Scientist: The target is a DUF2490 domain-containing protein from Spongiibacter, or possibly one domain of it, and the binder is a nanobody.

Target sequence: MTFPWLSARGGKRCIVLCGALLLCPWHAYGKGFLDFNLYPYLDDVESDSVFTLNIGARLSERWSYFGFINFYNQPATAELSETNSYYTEQNLRRQLAAVPSLDLSVQHNMRTGEDNDRLRFGLRWRLNDSSWFRHLFAQLNLTYSLTLHALQIDDRDESVWQLEHSWRWSSPAVSERLYLAGFIDHTFNEDLPEGFPANPMVAELQLGWRLWQQWYAVAEYRLNQYRRQDVNNLALGVEYRVPF

Starting nanobody: QVQLQESGGGLVQAGGSLRLSCAASERDLDFYVIGWFRQGPGKEREFAAAIDLLWFDFYYADSVKGRFTISRDNDKNTVYLQMNSLKPDDTAVYYCAAADLSVPLDVRDPDDYDYWGQGTQVTVSS

In silico complex, binder last:
């Protein structure tokens, strides 16, 4: 089965995304997940992500993969329903044997159009697995990671770096059905056109409510400081989780 | 392939507390649900609590909500069941079970769990 909007005029690299997923399971340790999020409601914005597929896999004892692909709705002025926009991020991570709460991180980004592909290198610190902080985060029922990508390779500035905060919270004391999860990507030393913040943030905060089994109702607040308008957005939808 | 060993059972007076442990032989439990089930004398085995180790989702039977707390210690590859405010009706053999998250499952259904421990007796006296 082919997905016309997935294989559309948006890029030669749609096959790479699907191919990487298909190849990873047959080479992997055999465990992972697919996490489907569909957002049919957007608060009064021209265009934003309406479908996200998150993918995670344990590739070996110390190697793991996490990635996602976003698909965007067309603006009201768009003529072709088969012309789609996408953004994808691929993360390959290696746990350090000497410091198990640290991962080496390589991230590859792609998107529709003539935008730069990016390659980032850095370290990911899982604070909830650190001996210093594990007790605190366990008491809070909170997972928290901090990723420093100190090296970014693209067609632009050589010294751009990014700090990513990612987290997930749930507490039976509040509700067994509720989770809160999100991230903040904070980018530094980027040469941007006039009118943008010096150090822009991209952030998402998703509230999930378990409806039944693997189905969730979701609400996601979105901040994107790379936009000139609609910097703040709200999306409502459903999530379906498929472990494998 | 996953071997589970419960410990921490025993005799306790009503109103007391007890902590059960479920130690797993498999070091990579990130893609498992660990559940606690119990079987009282002459009763069917029933769900008590579970934790999804991939997303850290928590599940409790209505009869134990607010009294039992499930948690994980990654360093020891162990899942705990903290049982507070125990009642004589909590008297049962408690079983730890594991289910592979590779297929959709109902965490409350014992038939969806692939691996089981030997059980540990909990007796709550009045």
């Amino acid at each position: 089965m082919t997905f016309p909007w997935l294989s559309a005029r948006g890029g030669k690299r749609c096959i790479v995304l699907c191919g990487a997923l298909l190849l990873c399971p047959w080479h992997a340790y055999g465990k992972g997940f697919l996490d489907f999020n569909l957002y049919p409601y957007l608060d009064d914005v021209e265009s934003d992500s309406v479908f996200t597929l998150n993918i995670g896999a344990r590739l070996s004892e110390r190697w793991s993969y996490f990635g996602f692909i976003n698909f965007y709705n067309q603006p009201a002025t768009a003529e072709l329903s088969e012309t789609n926009s996408y953004y994808t991020e691929q993360n390959l991570r290696r746990q350090l044997a000497a410091v198990p709460s640290l991962d080496l991180s390589v991230q590859h980004n792609m998107r529709t159009g003539e935008d730069n592909d990016r390659l980032r290198f850095g370290l990911r610190w899982r604070l909830n697995d650190s001996s210093w902080f594990r007790h605190l985060f366990a008491q809070l029922n909170l997972t928290y990671s901090l990723t420093l990508h100190a090296l970014q390779i693209d067609d632009r500035d050589e010294s751009v770096w990014q700090l990513e905060h990612s987290w997930r919270w749930s507490s039976p004391a509040v509700s067994e059905r509720l989770y809160l999860a999100g991230f903040i990507d904070h980018t530094f030393n980027e040469d941007l056109p006039e009118g943008f913040p010096a150090n822009p943030m991209v952030a998402e905060l998703q509230l999930g409510w378990r409806l039944w089994q693997q189905w969730y109702a979701v609400a996601e607040y979105r901040l994107n400081q790379y936009r000139r308008q609609d910097v703040n957005n709200l999306a409502l939808g459903v999530e379906y989780r498929v472990p494998f | 392939q996953v071997q589970l060993q419960e410990s921490g059972g025993g005799l306790v007076q009503a109103g007391g507390s007890l902590r059960l442990s479920c130690a797993a032989s498999e070091r990579d439990l990130d893609f498992y649900v660990i559940g606690w089930f119990r079987q009282g004398p002459g009763k069917e085995r029933e769900f008590a609590a579970a934790i999804d180790l991939l997303w850290f989702d928590f599940y409790y039977a209505d009869s134990v909500k607010g009294r039992f707390t499930i948690s994980r210690d990654n360093d020891k590859n162990t899942v705990y069941l903290q049982m507070n405010s125990l009642k004589p009706d909590d008297t049962a053999v408690y079983y730890c079970a594991a289910a592979d998250l590779s297929v959709p499952l109902d965490v409350r259904d014992p038939d969806d769990y692939d691996y089981w421990g030997q059980g540990t007796q909990v007796t709550v006296s009045s």

What is the site like?

Colleague: It is mostly strands and loops, with hydrophobic target residues such as F33, P172 and P243 among charged ones such as R168, R210, R241 and E176. The nanobody, numbered sequentially along its chain, meets it with all its CDRs and some framework. Every structure and outcome here comes from computational prediction, and none is measured experimentally.

Scientist: What does R27→A/D30→H do in the nanobody's CDR1?

Colleague: That variant is a comparable predicted binder, so the start remains the working design. Position 27 makes no steady contact either way. H30 gives up the aspartate's salt bridge to target R58, and binder W55 comes off target P243, so both contacts appear dispensable here.

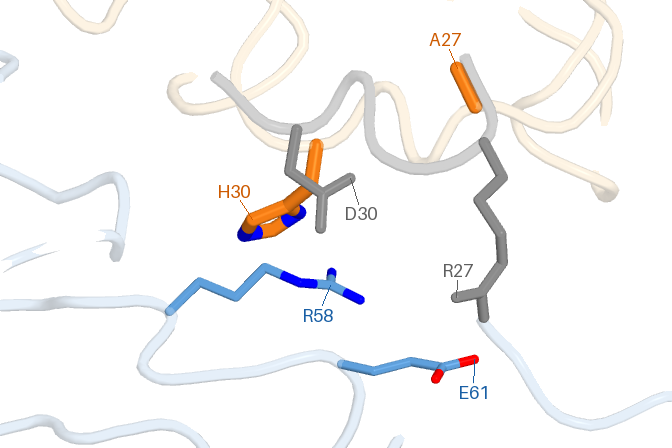
R27→A/D30→H near target R58 and E61, with old side chains gray, new ones orange and target residues blue. Dashes in these pictures mark polar contacts in a single prediction; the text counts only contacts that most of the models share.

Scientist: And F56→I/D100→S, in CDR2 and CDR3?

Colleague: Predicted binding is about the same, and neither mutation is kept. Position 56 hydrogen-bonds to target S170 through its backbone, which isoleucine does too. S100 loses the salt bridge to target K31, while binder F58 gains contact with target S170.

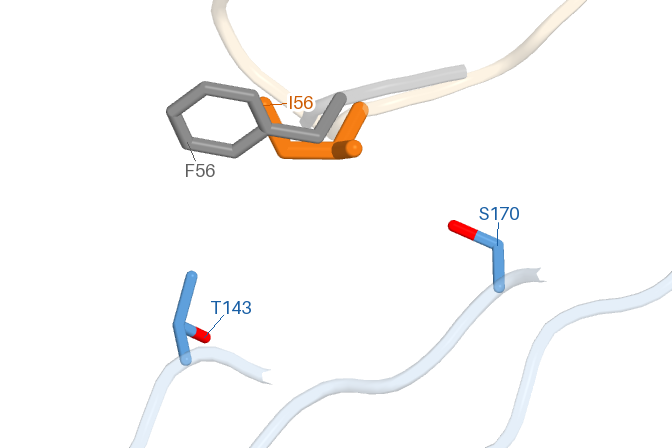
F56→I with target T143 and S170.

Scientist: What about L54→Y/W55→S in CDR2?

Colleague: It is a much poorer predicted binder, and cannot be placed reliably on the target. In the working design, both residues rest against target F33, and W55 also reaches target R241 and P243. Serine probably cannot fill the indole's space, though the tyrosine may contribute.

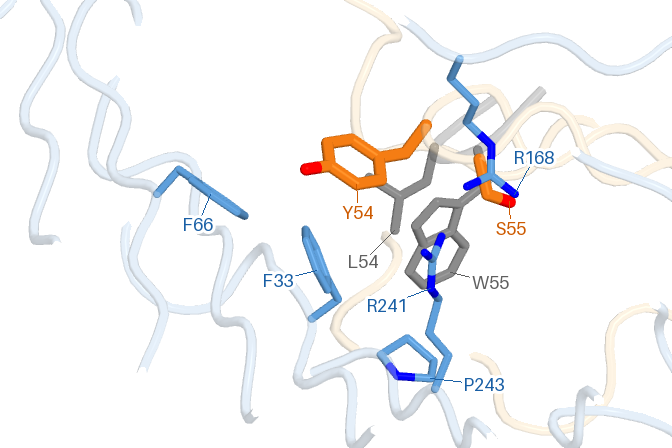
L54→Y/W55→S with target F33, R168, R241 and P243.

Scientist: How does D57→E/D109→N fare?

Colleague: This is a better predicted binder and becomes the working design. In CDR2, E57 keeps the salt bridge to target R241 and the hydrogen bond to target Y216, but pairs with R210 instead of R168. Binder W55 gains target D35, losing P243 and its backbone bond to R168. Position 109 in CDR3 has no steady contact, so glutamate's longer reach is the likelier explanation, though it is not isolated.

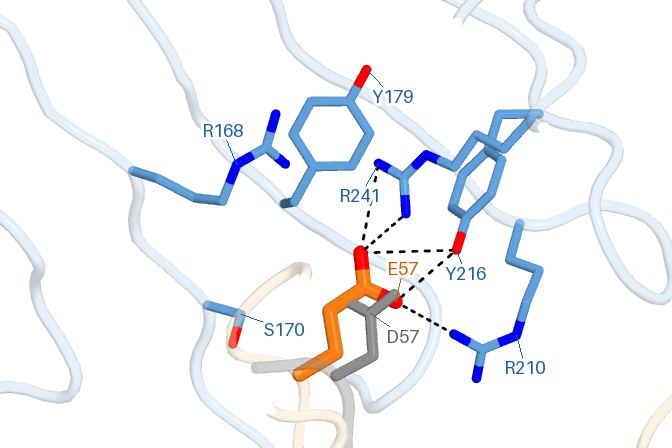
D57→E with target R168, R210, Y216 and R241.

Scientist: From there, W55→L/V103→D?

Colleague: The result is a far poorer predicted binder with an uncertain placement, so it is dropped. W55 lies against target F33, D35, R168 and R241, and leucine, though hydrophobic, lacks a flat ring to lay along arginines. V103 in CDR3 has no steady target contact, but a charge there could disturb the loop.

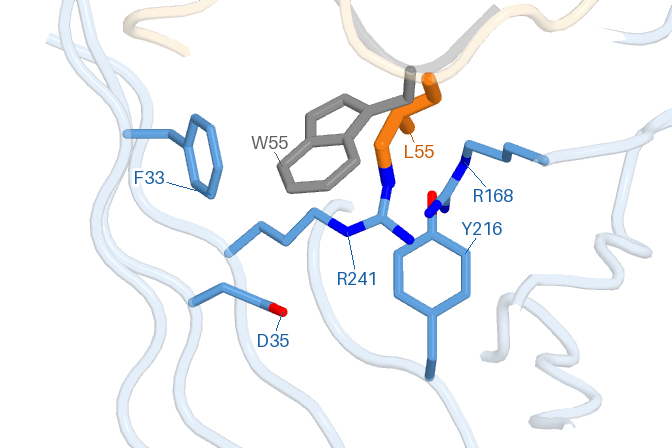
W55→L with target F33, D35, R168 and R241.

Scientist: What happens with L54→Y/S102→L?

Colleague: That makes a poorer predicted binder, also dropped. Y54 still meets target F33, but L102 in CDR3 loses the serine's contact with target F244. The nanobody shifts, and its Y32 gains a hydrogen bond to target K31. Either larger side chain might crowd the fit. Since Y54 can dock here, W55→S looks the likelier cause of the earlier loss of placement.

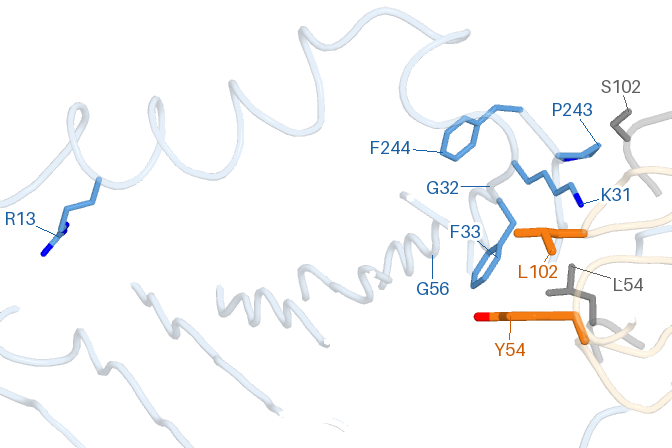
L54→Y/S102→L with target F33, P243 and F244.

Scientist: And F56→N/D114→E?

Colleague: It is a better predicted binder, and both mutations enter the working design. N56 gives up the phenyl ring's contact with target T143 but keeps the backbone bond to target S170, and binder E57 adds a salt bridge to target R168. Position 114 in CDR3 makes no steady contact. The smaller, polar asparagine may let CDR2 settle against the arginines, although either mutation could be responsible.

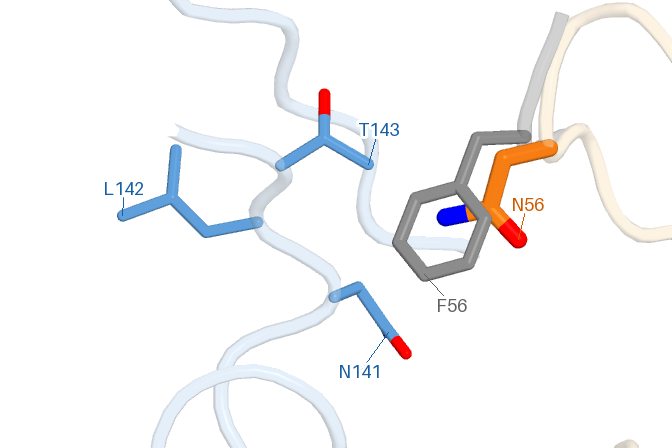
F56→N with target N141, L142 and T143.

Scientist: What does P104→L/V107→P do in CDR3?

Colleague: It gives a better predicted binder and is carried forward. P104 only grazes target Q213, L104 only grazes target Q214, and position 107 has no steady contact before or after. Neighboring binder L105, however, now lies against Q213. Moving the proline may reshape the loop, but the mutated residues' own contacts do not explain the gain.

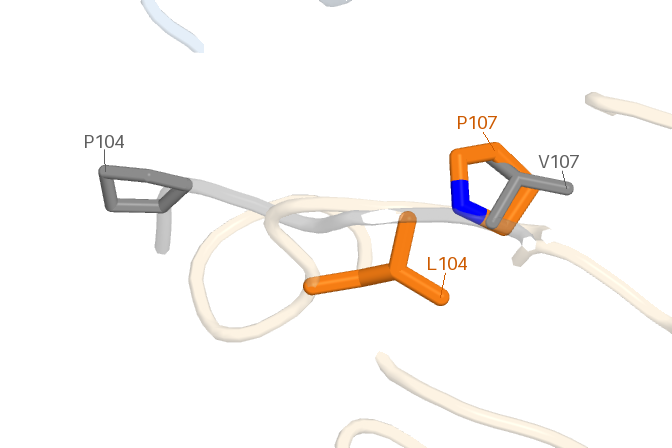
P104→L/V107→P, with the old binder laid onto the new pose and no target residue close enough to draw.

Scientist: How about E57→G/Y59→I in CDR2?

Colleague: That is a much poorer predicted binder, and it is not kept. Glycine forfeits the salt bridges to target R168, R210 and R241 and the bond to Y216. I59 just brushes target E176, where tyrosine lay against R210. Binder W55, K65 and L105 also lose target D35, E176 and Q213, respectively. Leaving the arginine cluster without its acid is probably the main cost.

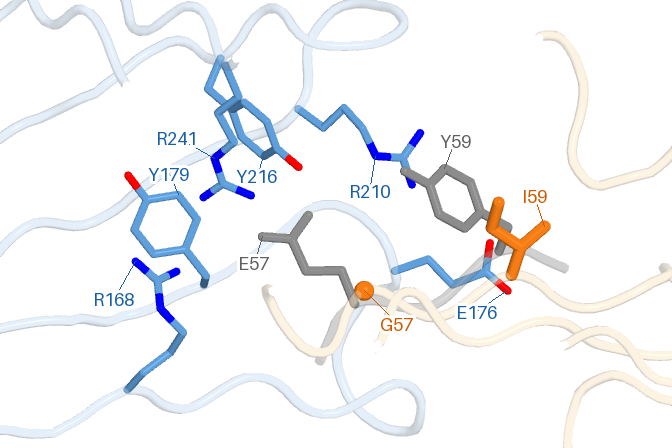
E57→G/Y59→I with target R168, R210, Y216 and R241.

Scientist: And Y59→N/L101→Y?

Colleague: This variant is a poorer predicted binder, so the working design stands. N59 trades packing against target R210 for a hydrogen bond to it, while Y101 in CDR3 meets target P243 as leucine did. Binder Y32, D73 and N74 gain polar contacts with target K31, R134 and D129, but binder E57 loses target R168. The additions apparently cannot offset the changes around the arginines.

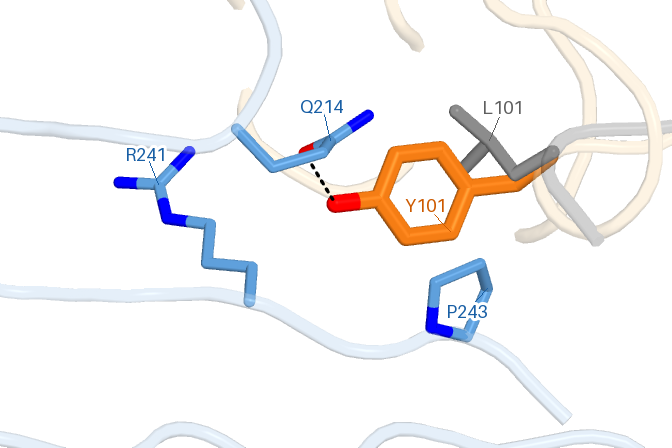
L101→Y with target Q214, R241 and P243.

Scientist: What about W55→R/F58→Y?

Colleague: It is a far poorer predicted binder, with no trustworthy placement, and is set aside. Arginine would put a positive charge where the indole meets target R168 and R241, which plausibly repels. Binder F58 normally sits on target P172 and bonds to R210 through its backbone, and the added hydroxyl's effect cannot be separated.

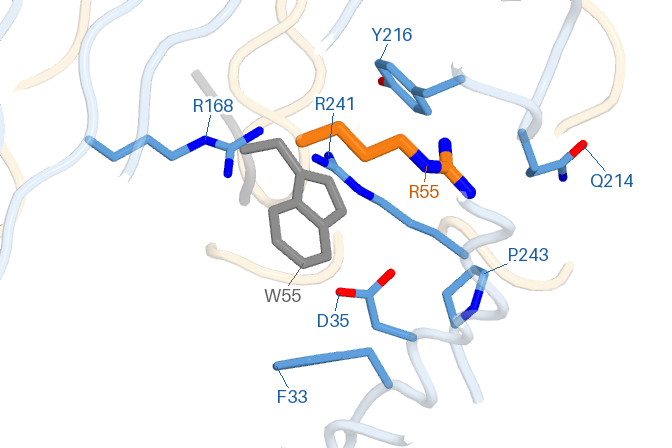
W55→R with target F33, D35, R168 and R241.

Scientist: And L54→S/F58→D?

Colleague: A much poorer predicted binder results, with an unresolved placement, and neither mutation is kept. The binder's leucine covers target F33 and its phenylalanine covers target P172. Small polar replacements probably leave those hydrophobic surfaces without suitable partners.

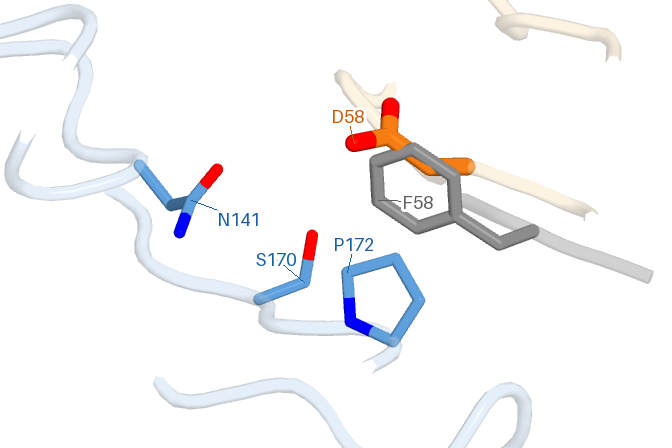
F58→D with target N141, S170 and P172.

Scientist: How does Y59→W/R108→Y compare?

Colleague: It is a similar predicted binder, leaving the working design unchanged. W59 lies against target R210 as tyrosine did. Y108 in CDR3 only skims target E176, so the arginine's salt bridge seems replaceable. Binder W55 trades target D35 for P243, and binder N74 gains a hydrogen bond to target D129.

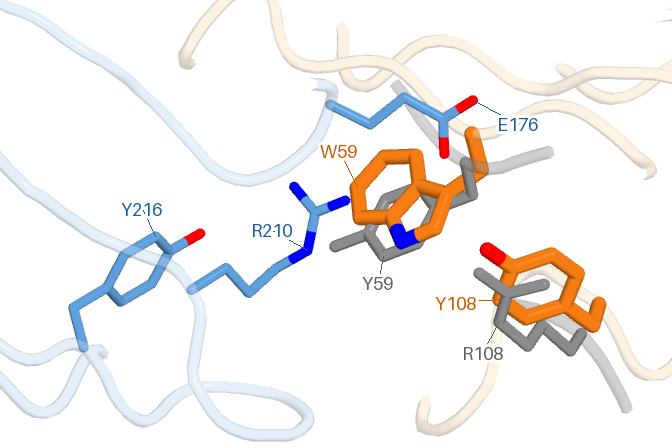
Y59→W/R108→Y with target E176, R210 and Y216.

Scientist: What comes of W55→V/N56→Y?

Colleague: This is a far poorer predicted binder that cannot be positioned with confidence, and it is dropped. Valine is probably too short to span target F33 and the arginines. N56 bonds to target S170 through its backbone, and that position has already accommodated a ring, so losing the tryptophan is the stronger suspect.

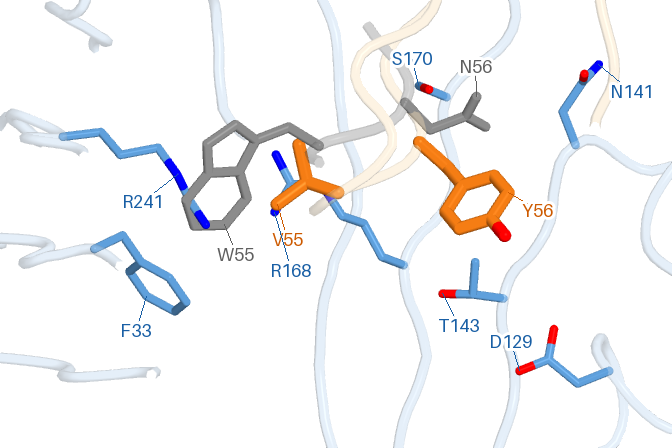
W55→V/N56→Y with target F33, R168, S170 and R241.

Scientist: And E57→F/F58→Y?

Colleague: The pair makes a much poorer predicted binder and is not kept. F57 rests against target Y179 and Y216 but has no charge for the arginines. Y58 keeps target P172 and adds N141, losing the backbone bond to R210. Binder W55 and L105 come off target D35 and Q213. Aromatic packing seems no substitute for the acid at 57.

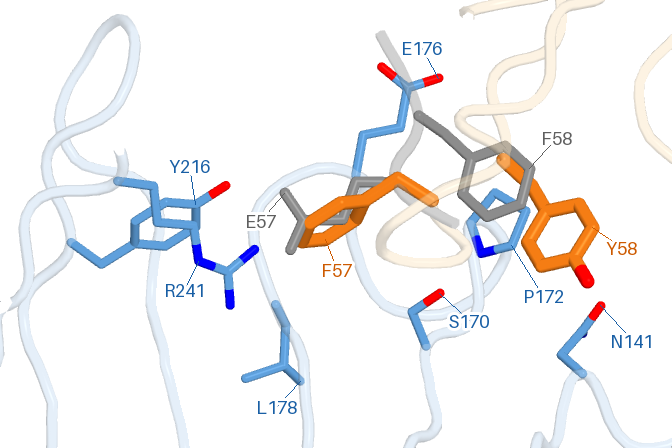
E57→F/F58→Y with target N141, P172, Y216 and R241.

Scientist: What about Y32→T/Y59→F?

Colleague: It is about as good a predicted binder, and the working design stays. In CDR1, threonine loses only a marginal contact with target K31. F59 still lies against target R210, suggesting that the ring matters more than the hydroxyl. Binder N74 gains target R134, while binder L105 loses target Q213.

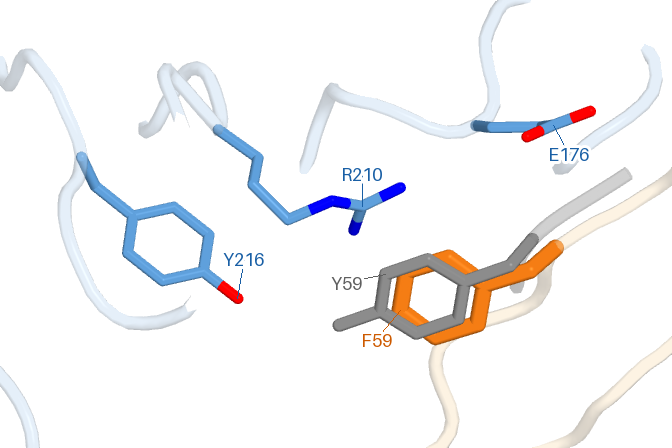
Y59→F with target E176, R210 and Y216.

Scientist: And L54→P/F58→P?

Colleague: That is a much poorer predicted binder, and it is dropped. P54 loses target F33. P58 still touches target P172 but loses the backbone bond to R210. Binder W55 and L105 lose target D35 and Q213, while binder F31, D73 and N74 gain target F33, R134 and D129. Prolines restrict the backbone and lack an amide hydrogen, so they may distort CDR2.

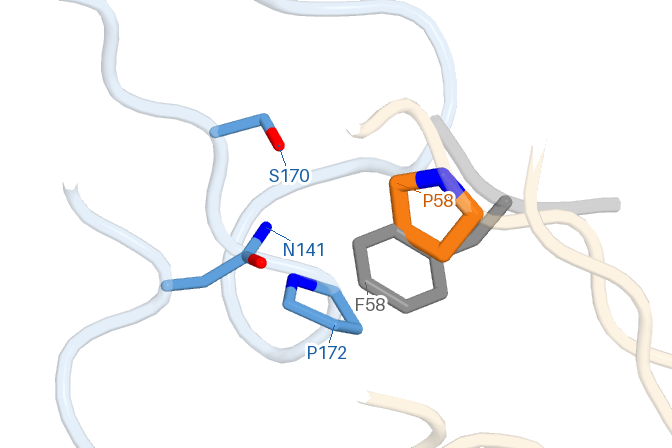
F58→P with target N141, S170 and P172.

Scientist: Which design is best overall?

Colleague: The working design carrying F56→N/D57→E/P104→L/V107→P/D109→N/D114→E. It is a far better predicted binder than the start, with a confidently modelled interface.

Its sequence: QVQLQESGGGLVQAGGSLRLSCAASERDLDFYVIGWFRQGPGKEREFAAAIDLLWNEFYYADSVKGRFTISRDNDKNTVYLQMNSLKPDDTAVYYCAAADLSVLLDPRNPDDYEYWGQGTQVTVSS

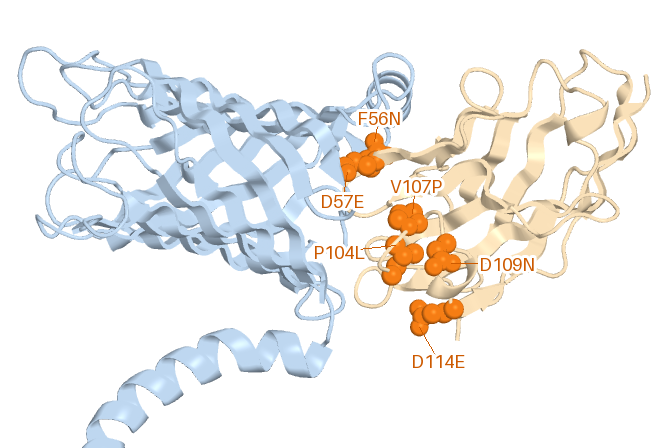
The whole final complex, with the target pale blue, the binder pale orange and side chains that differ from the start as orange spheres.

Scientist: So what does this target want from a binder?

Colleague: The predictions favor an interface carried by CDR2, though paired mutations make each position's role an inference. They favor tryptophan at binder 55, across target F33, D35, R168 and R241, and glutamate at 57, among target R168, R210, R241 and Y216. Around these, they favor leucine at 54 on target F33, phenylalanine at 58 on target P172, and an aromatic ring at 59 against target R210. Binder 56 bonds through its backbone, and asparagine suits it. In CDR3, the favored design has L101 on target P243, a small S102 by target F244, and L104 with P107. The salt bridges from binder 30, 100 and 108 look less important.

The predictions argue against replacing binder W55, removing the acid at 57, putting small polar residues or prolines at both 54 and 58, or enlarging 54 and 102 together.